# Side-chain preferences of a minibinder against 6-carboxy-5,6,7,8-tetrahydropterin synthase

The surface covered by the binder centred on strands bearing small residues, histidines and a glutamate. Loops with aromatic and aliphatic side chains bordered these strands, and helical segments added acidic groups. This surface belonged to 6-carboxy-5,6,7,8-tetrahydropterin synthase from Alphaproteobacteria, and a 90-residue minibinder engaged it mainly through its second and third helices.

Target sequence: MSTFEVFREFYFEAAHALYDPEAPEGGKYRNLHGHSFRVRVTLRGEPTLEEQWVMDLGKLGRRLAELRERLDHSFLNDLEGLGKPTLENLCAYVWRDLAPDLPGLAEVGIFRDSCFEGCVYRGD

Starting binder sequence: HEEEKRIARRLIEILSSPNAKEKKDELFDLADRLRRLGMEHKLKDDQNGKSLPEHAEDIIGFILVLFLKNDDEMIEFAREEAELALEYLN

Folding the sequences together gives this model.
Amino acid sequence: MSTFEVFREFYFEAAHALYDPEAPEGGKYRNLHGHSFRVRVTLRGEPTLEEQWVMDLGKLGRRLAELRERLDHSFLNDLEGLGKPTLENLCAYVWRDLAPDLPGLAEVGIFRDSCFEGCVYRGD
Amino acid sequence: HEEEKRIARRLIEILSSPNAKEKKDELFDLADRLRRLGMEHKLKDDQNGKSLPEHAEDIIGFILVLFLKNDDEMIEFAREEAELALEYLN
């Protein structure tokens, strides 16, 4: 039996401030940046005998749309459980959100295409 | 680059007006279109500067904080960033 990885991606826009927003140098948002993020969620497994797929990608897409609604147009510093808004923490946040619902979750990748940066997390 | 310049000038025009906050949907649409056009070309930034899509991402960030936090200081930050994007295009 062959093992495959299948995936879906989505984009979201968000803002964050890296240094303390109460910084004395003239305002709580002086170090604010906006980012467009591309998120790739990868599942690994063997296709079922009946459906011949690892996962219904339409169903995956609908689940990812729910997560996107929380992330898109948000201020990342306000998201509970994220911590500092680093790519690593965002990967872990997305992983923790999806893992209970997605058997076979193999990878979360988060990329900033505008500056060619990315982070890939494969769980523990 | 003529469409990108047109978009940047329109952003500056709206963000310089007393009615900027009434144009929320247009501001987001313009900034996103600027980002998408910048990505299509994947223009190299200068050796030490932002690329066009990075300018547009910051404009989007300032606009969304403007509306999420009702922080009018973000109007000036967004306008200044749009001016920098226009300079990048020239």

All structures and shifts in binding described here were predicted by computation, and none was observed experimentally. Each design was compared with the parent sequence, meaning the best sequence up to that point. Residues belong to the binder unless identified as the target's.

## 1. E57->D + L64->Y

E57->D + L64->Y produced a large predicted loss. In the starting sequence, E57 on helix 3 lay against target H35 and S36, formed a salt bridge with target R112 and hydrogen-bonded to target S114. L64, on the same helix, met target A14, A15 and H73. The variant could not be placed reliably, so its contacts were unknown. Aspartate may have been too short, tyrosine too bulky, or both.

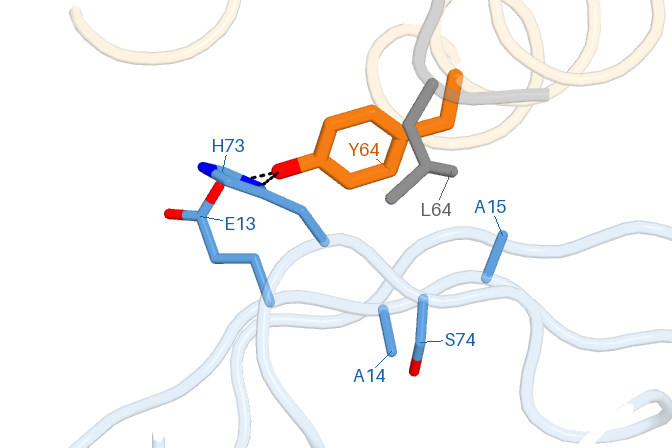
L64->Y beside target E13, A14, A15, H73 and S74, with the old side chain gray, the new one orange and target residues blue. Dashes in these pictures mark polar contacts in a single prediction; some don't hold up in repeat predictions, and the text doesn't count them.

## 2. M39->K + L64->I

The predicted effect of M39->K + L64->I was positive. On helix 2, methionine had rested against target D113 and S114, whereas lysine formed a salt bridge with that aspartate. I64 retained leucine's partners, target A14, A15 and H73. Elsewhere, M74 reached target L32 and P53 left target S114. Either the charge pair or the altered branching at position 64 could have been responsible. This design became the parent sequence.

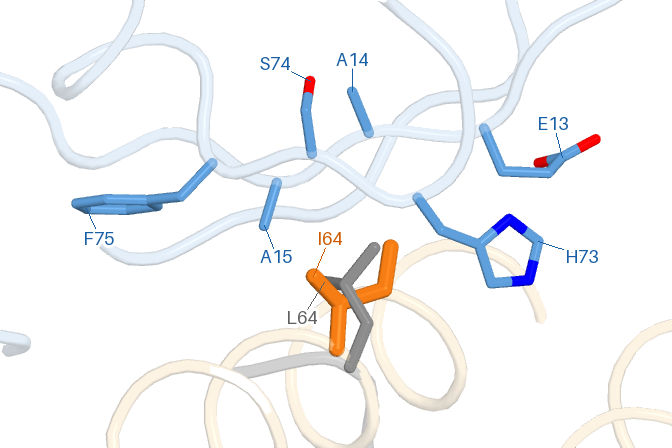
L64->I among target E13, A14, A15, H73, S74 and F75.

## 3. R35->H + I64->Y

R35->H + I64->Y was expected to reduce affinity sharply. Histidine on helix 2 only grazed target E13 and S36, giving up arginine's salt bridge to the glutamate. Y64 kept target H73 but lost both alanines, while F28 parted from target H73 and L68 from target S74. These wider losses suggested that the aromatic ring hindered close approach, although the missing salt bridge may also have mattered.

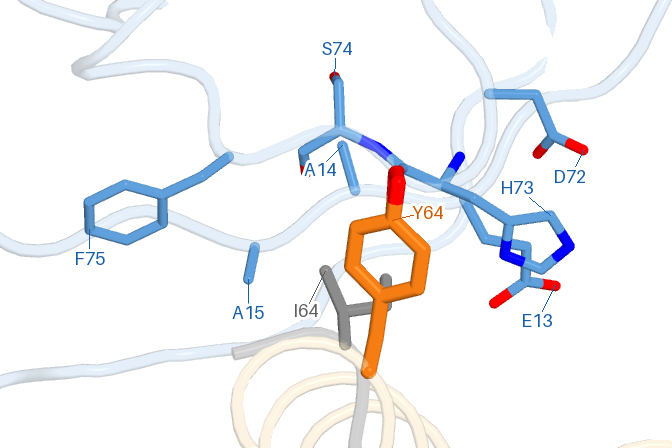
I64->Y with target E13 to A15 and D72 to F75.

## 4. E57->Q + I64->V

A predicted loss followed E57->Q + I64->V. Glutamine preserved the contacts with target H35, S36 and S114 and added a hydrogen bond to target S36. The smaller V64 exchanged target A14 for target S74, and M74 lost target L32. The extra hydrogen bond apparently did not compensate for removing a charge, a methylene group, or both.

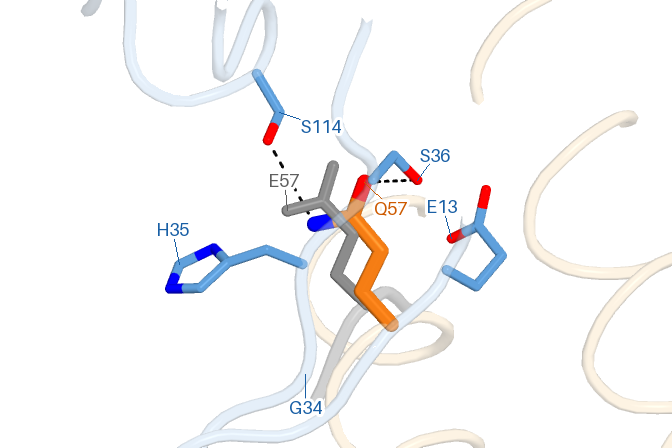
E57->Q near target E13, G34, H35, S36 and S114.

## 5. V65->W + D71->I

For V65->W + D71->I, the predicted effect was strongly negative. Tryptophan on helix 3 kept valine's contacts with target Y29, L32 and F75 and extended to target A17, while F77 gained target L32. In the following loop, however, D71 had formed a salt bridge with target K28, and isoleucine found no lasting partner. Crowding by the indole or an exposed hydrophobic loop residue may have outweighed the added contacts.

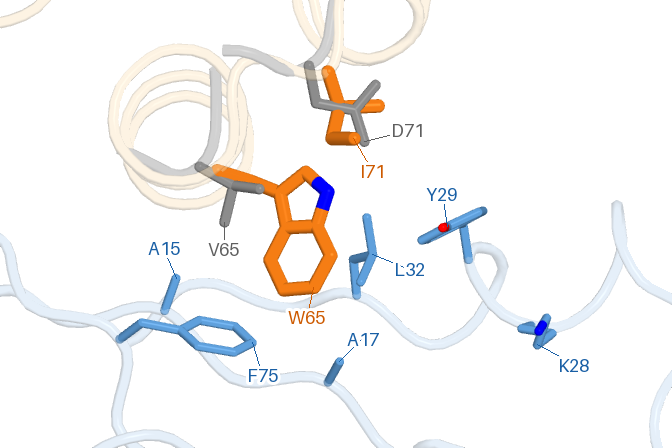
V65->W + D71->I with target A15, A17, K28, Y29, L32 and F75.

## 6. H41->E + I64->L

H41->E + I64->L was expected to reduce affinity. Position 41 on helix 2 made no persistent target contact with either side chain. Leucine at 64 still met target A14 and H73 but no longer target A15. Together with design 2, this suggested that the beta-branched isoleucine fitted the site better, although an indirect effect of the new charge at 41 could not be excluded.

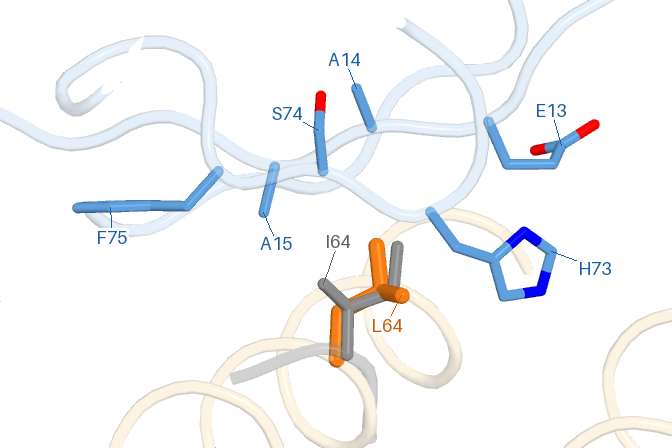
I64->L beside target E13, A14, A15, H73, S74 and F75.

## 7. V65->T + K69->V

V65->T + K69->V, both on helix 3, gave a predicted loss. Threonine remained against target Y29 and L32 but lost target F75. K69 had lain along that same phenylalanine and formed a salt bridge with target D78, whereas valine merely brushed target Y29. M74 also separated from target L32. The cost plausibly came from placing a hydroxyl in a hydrophobic patch, removing the charge pair, or both.

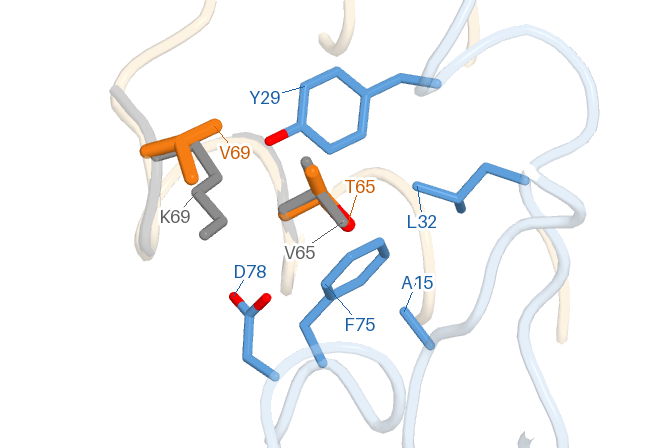
V65->T + K69->V with target A15, Y29, L32, F75 and D78.

## 8. E54->G + I64->H + K69->T

A large predicted loss accompanied E54->G + I64->H + K69->T. In the parent sequence, E54 had only skimmed target R112, S114 and C115, but I64 covered target A14, A15 and H73, and K69 engaged target F75 and D78. No dependable bound arrangement emerged for the variant. Histidine may have been too polar for the alanine patch, threonine too short to replace lysine, and glycine destabilising to helix 3.

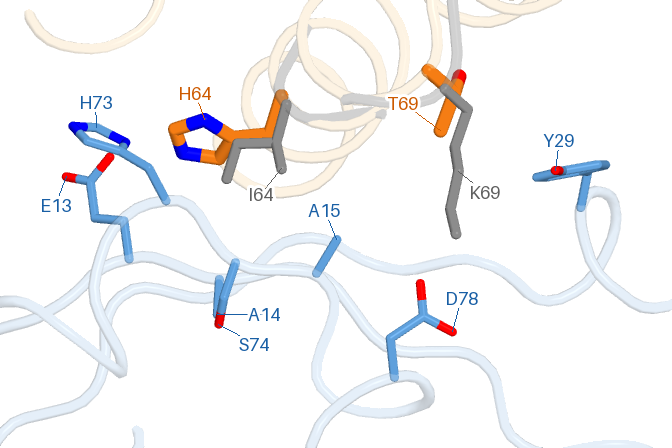
I64->H + K69->T with target E13 to A15, Y29, H73, S74 and D78.

## 9. K42->G + K44->F + L68->K

K42->G + K44->F + L68->K left predicted affinity essentially unchanged. Neither loop lysine had held a stable target contact, nor did G42, but F44 settled against target S114 and F116. On helix 3, leucine's contacts with target S74 and F75 gave way to lysine's glancing approach to target H73 and S74. A benefit in the loop may have offset a cost on the helix. Design 2 remained the parent sequence.

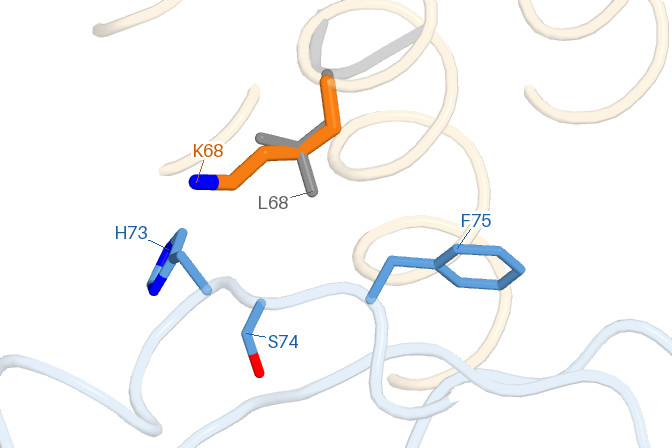
L68->K next to target H73, S74 and F75.

## 10. F28->Q + E57->H

F28->Q + E57->H was expected to reduce affinity greatly. Glutamine on helix 2 still met target H73, though without an aromatic face. H57 lay against target G34, H35 and S36 but lacked glutamate's hydrogen bond to target S114. M74 lost target L32, and D32 was no longer close to the like-charged target E13. Any relief from that repulsion seemed minor beside the loss of the ring or the carboxylate.

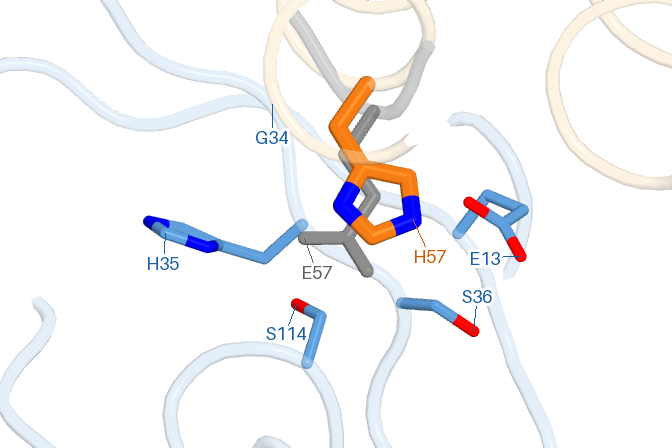
E57->H near target E13, G34, H35, S36 and S114.

## 11. R35->K + I60->R + L68->T

The predicted effect of R35->K + I60->R + L68->T was negative. K35 hydrogen-bonded to target S36 instead of pairing with target E13. On helix 3, R60 kept isoleucine's contact with that glutamate, took over the salt bridge and also bonded to target S36. T68 lost leucine's close fit against target S74 and F75. Elsewhere, K69 added contact with target D78, D32 left target E13, and M74 left target L32. Relocating a salt bridge perhaps offered too little to repay the weaker hydrophobic contacts.

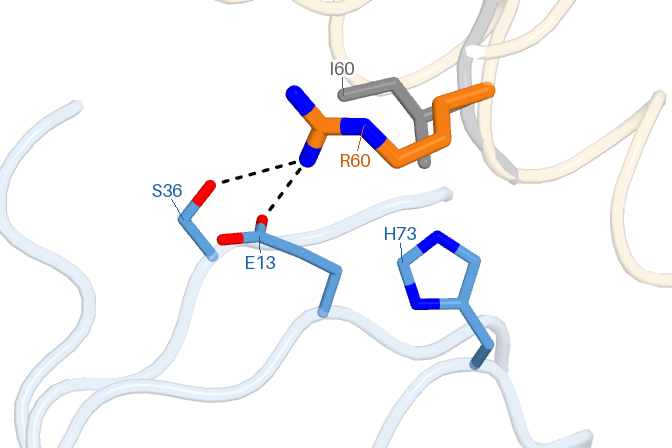
I60->R with target E13, S36 and H73.

## 12. R35->N + G61->D

R35->N + G61->D led to a large predicted loss. R35 had paired with target E13, and G61 on helix 3 had made marginal contact with target A15 and G34. The variant's placement was too uncertain to assign contacts. Glycine probably left clearance that a charged side chain could not occupy comfortably, and neutral asparagine could not have replaced the salt bridge.

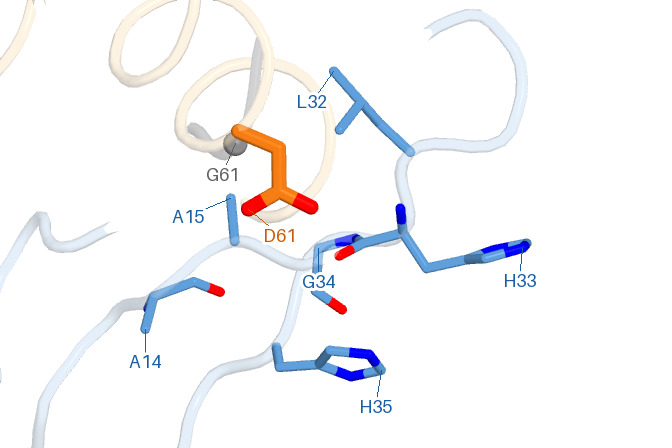
G61->D with target A14, A15 and L32 to H35.

## 13. F28->Y + K44->N + L68->F

F28->Y + K44->N + L68->F resulted in a predicted loss. Y28 retained target H73, and the previously unengaged position 44 lightly approached target S114 and F116. F68 kept target F75 but traded target S74 for target D78, while M74 lost target L32. These modest rearrangements did not clearly explain the outcome.

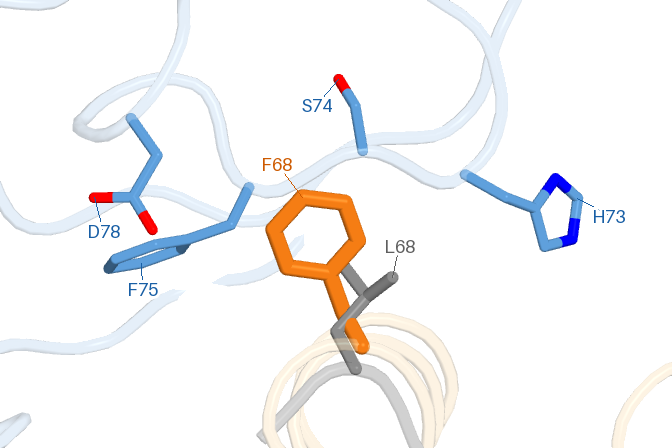
L68->F beside target H73, S74, F75 and D78.

## 14. D32->Y + K39->M

D32->Y + K39->M was expected to enhance affinity. D32 on helix 2 had placed a negative charge near target E13, whereas tyrosine lay against that glutamate and hydrogen-bonded to target H73. M39 gave up the salt bridge and resumed contact with target D113 and S114. R35 switched from its salt bridge to a hydrogen bond with target S36, I64 lost target A15, and V65 lost target F75. Replacing repulsion with favorable contact was a likely explanation, although the tyrosine was not tested alone. Both changes entered the parent sequence.

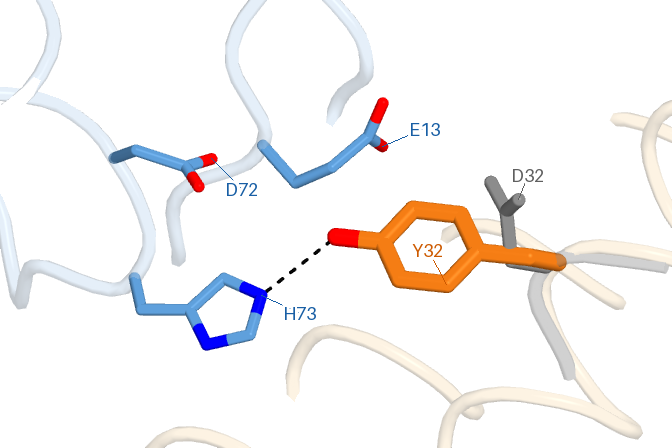
D32->Y with target E13, D72 and H73.

## 15. K44->F + F62->M + D71->G

K44->F + F62->M + D71->G produced a predicted gain. F44 gave a disengaged loop position an aromatic partner in target F116, and M62 on helix 3 preserved the contact with target L32. G71 relinquished aspartate's salt bridge to target K28 and its contact with target Y29. Meanwhile, E54 reached target C115, V65 regained target F75 and E73 met target G26. The added ring or a more flexible loop may have helped, but the contributions were not separable. All three changes were carried forward.

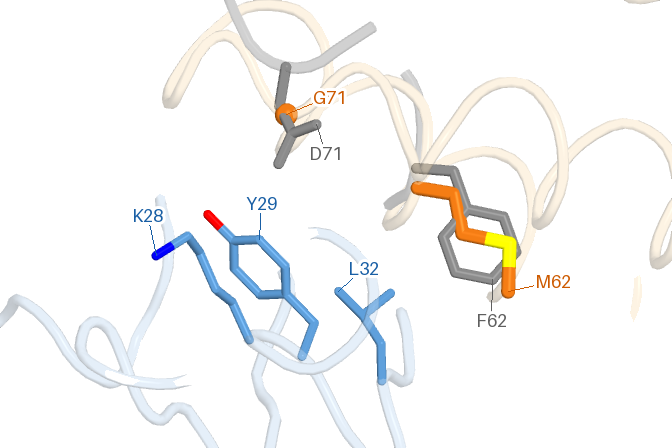
F62->M + D71->G near target K28, Y29 and L32.

## 16. E57->G + I64->V

With E57->G + I64->V, the predicted effect was strongly negative. E57 had rested on target H35 and S36, hydrogen-bonding to the latter's backbone and to target S114, while I64 met target E13, A14 and H73. The variant yielded no trustworthy complex. Because V64 had accompanied a milder loss in design 4, removal of the side chain at 57 seemed the greater problem, although the parent sequences differed.

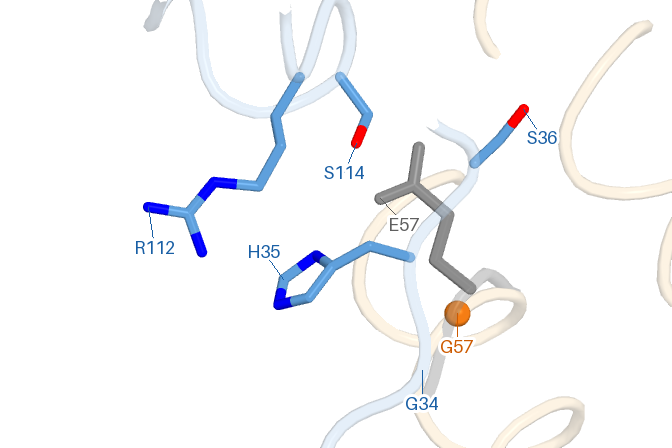
E57->G among target G34, H35, S36, R112 and S114.

## The resulting sequence and the preferences of the site

Design 15 was the best overall, with a large predicted gain over the start and a confidently modelled interface. Its net changes were D32->Y + K44->F + F62->M + L64->I + D71->G.

Final binder sequence: HEEEKRIARRLIEILSSPNAKEKKDELFDLAYRLRRLGMEHKLFDDQNGKSLPEHAEDIIGMIIVLFLKNGDEMIEFAREEAELALEYLN

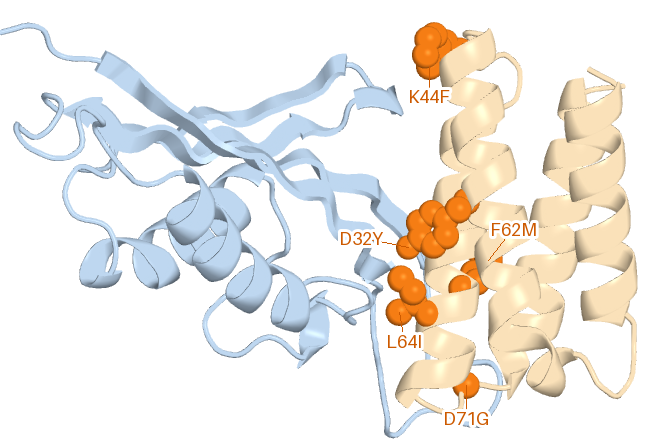
The whole final complex, with the target pale blue, the binder pale orange and side chains that differ from the start as orange spheres.

The predictions favored an interface carried by helix 3. Its polar portion used glutamate at 57 against target H35, S36 and S114, beside the unvaried D58, which hydrogen-bonded to target H33 and G34. Its hydrophobic portion favored moderately sized aliphatic residues: isoleucine at 60 and 64, valine at 65 and leucine at 68. Methionine at 62 covered target L32, glycine at 61 appeared to provide clearance, and lysine at 69 reached target D78.

Around this helix, the predictions favored phenylalanine at 28 against target H73, tyrosine rather than an acid at 32 near target E13, arginine at 35, and phenylalanine at 44 against target F116. Salt bridges at 39 and 71 were dispensable in the combinations examined. Since changes were always made together, the features to avoid remained inferences: rings at 64 or 65, an acid at 61, replacements for E57 or L68, and shorter side chains at 35 or 69.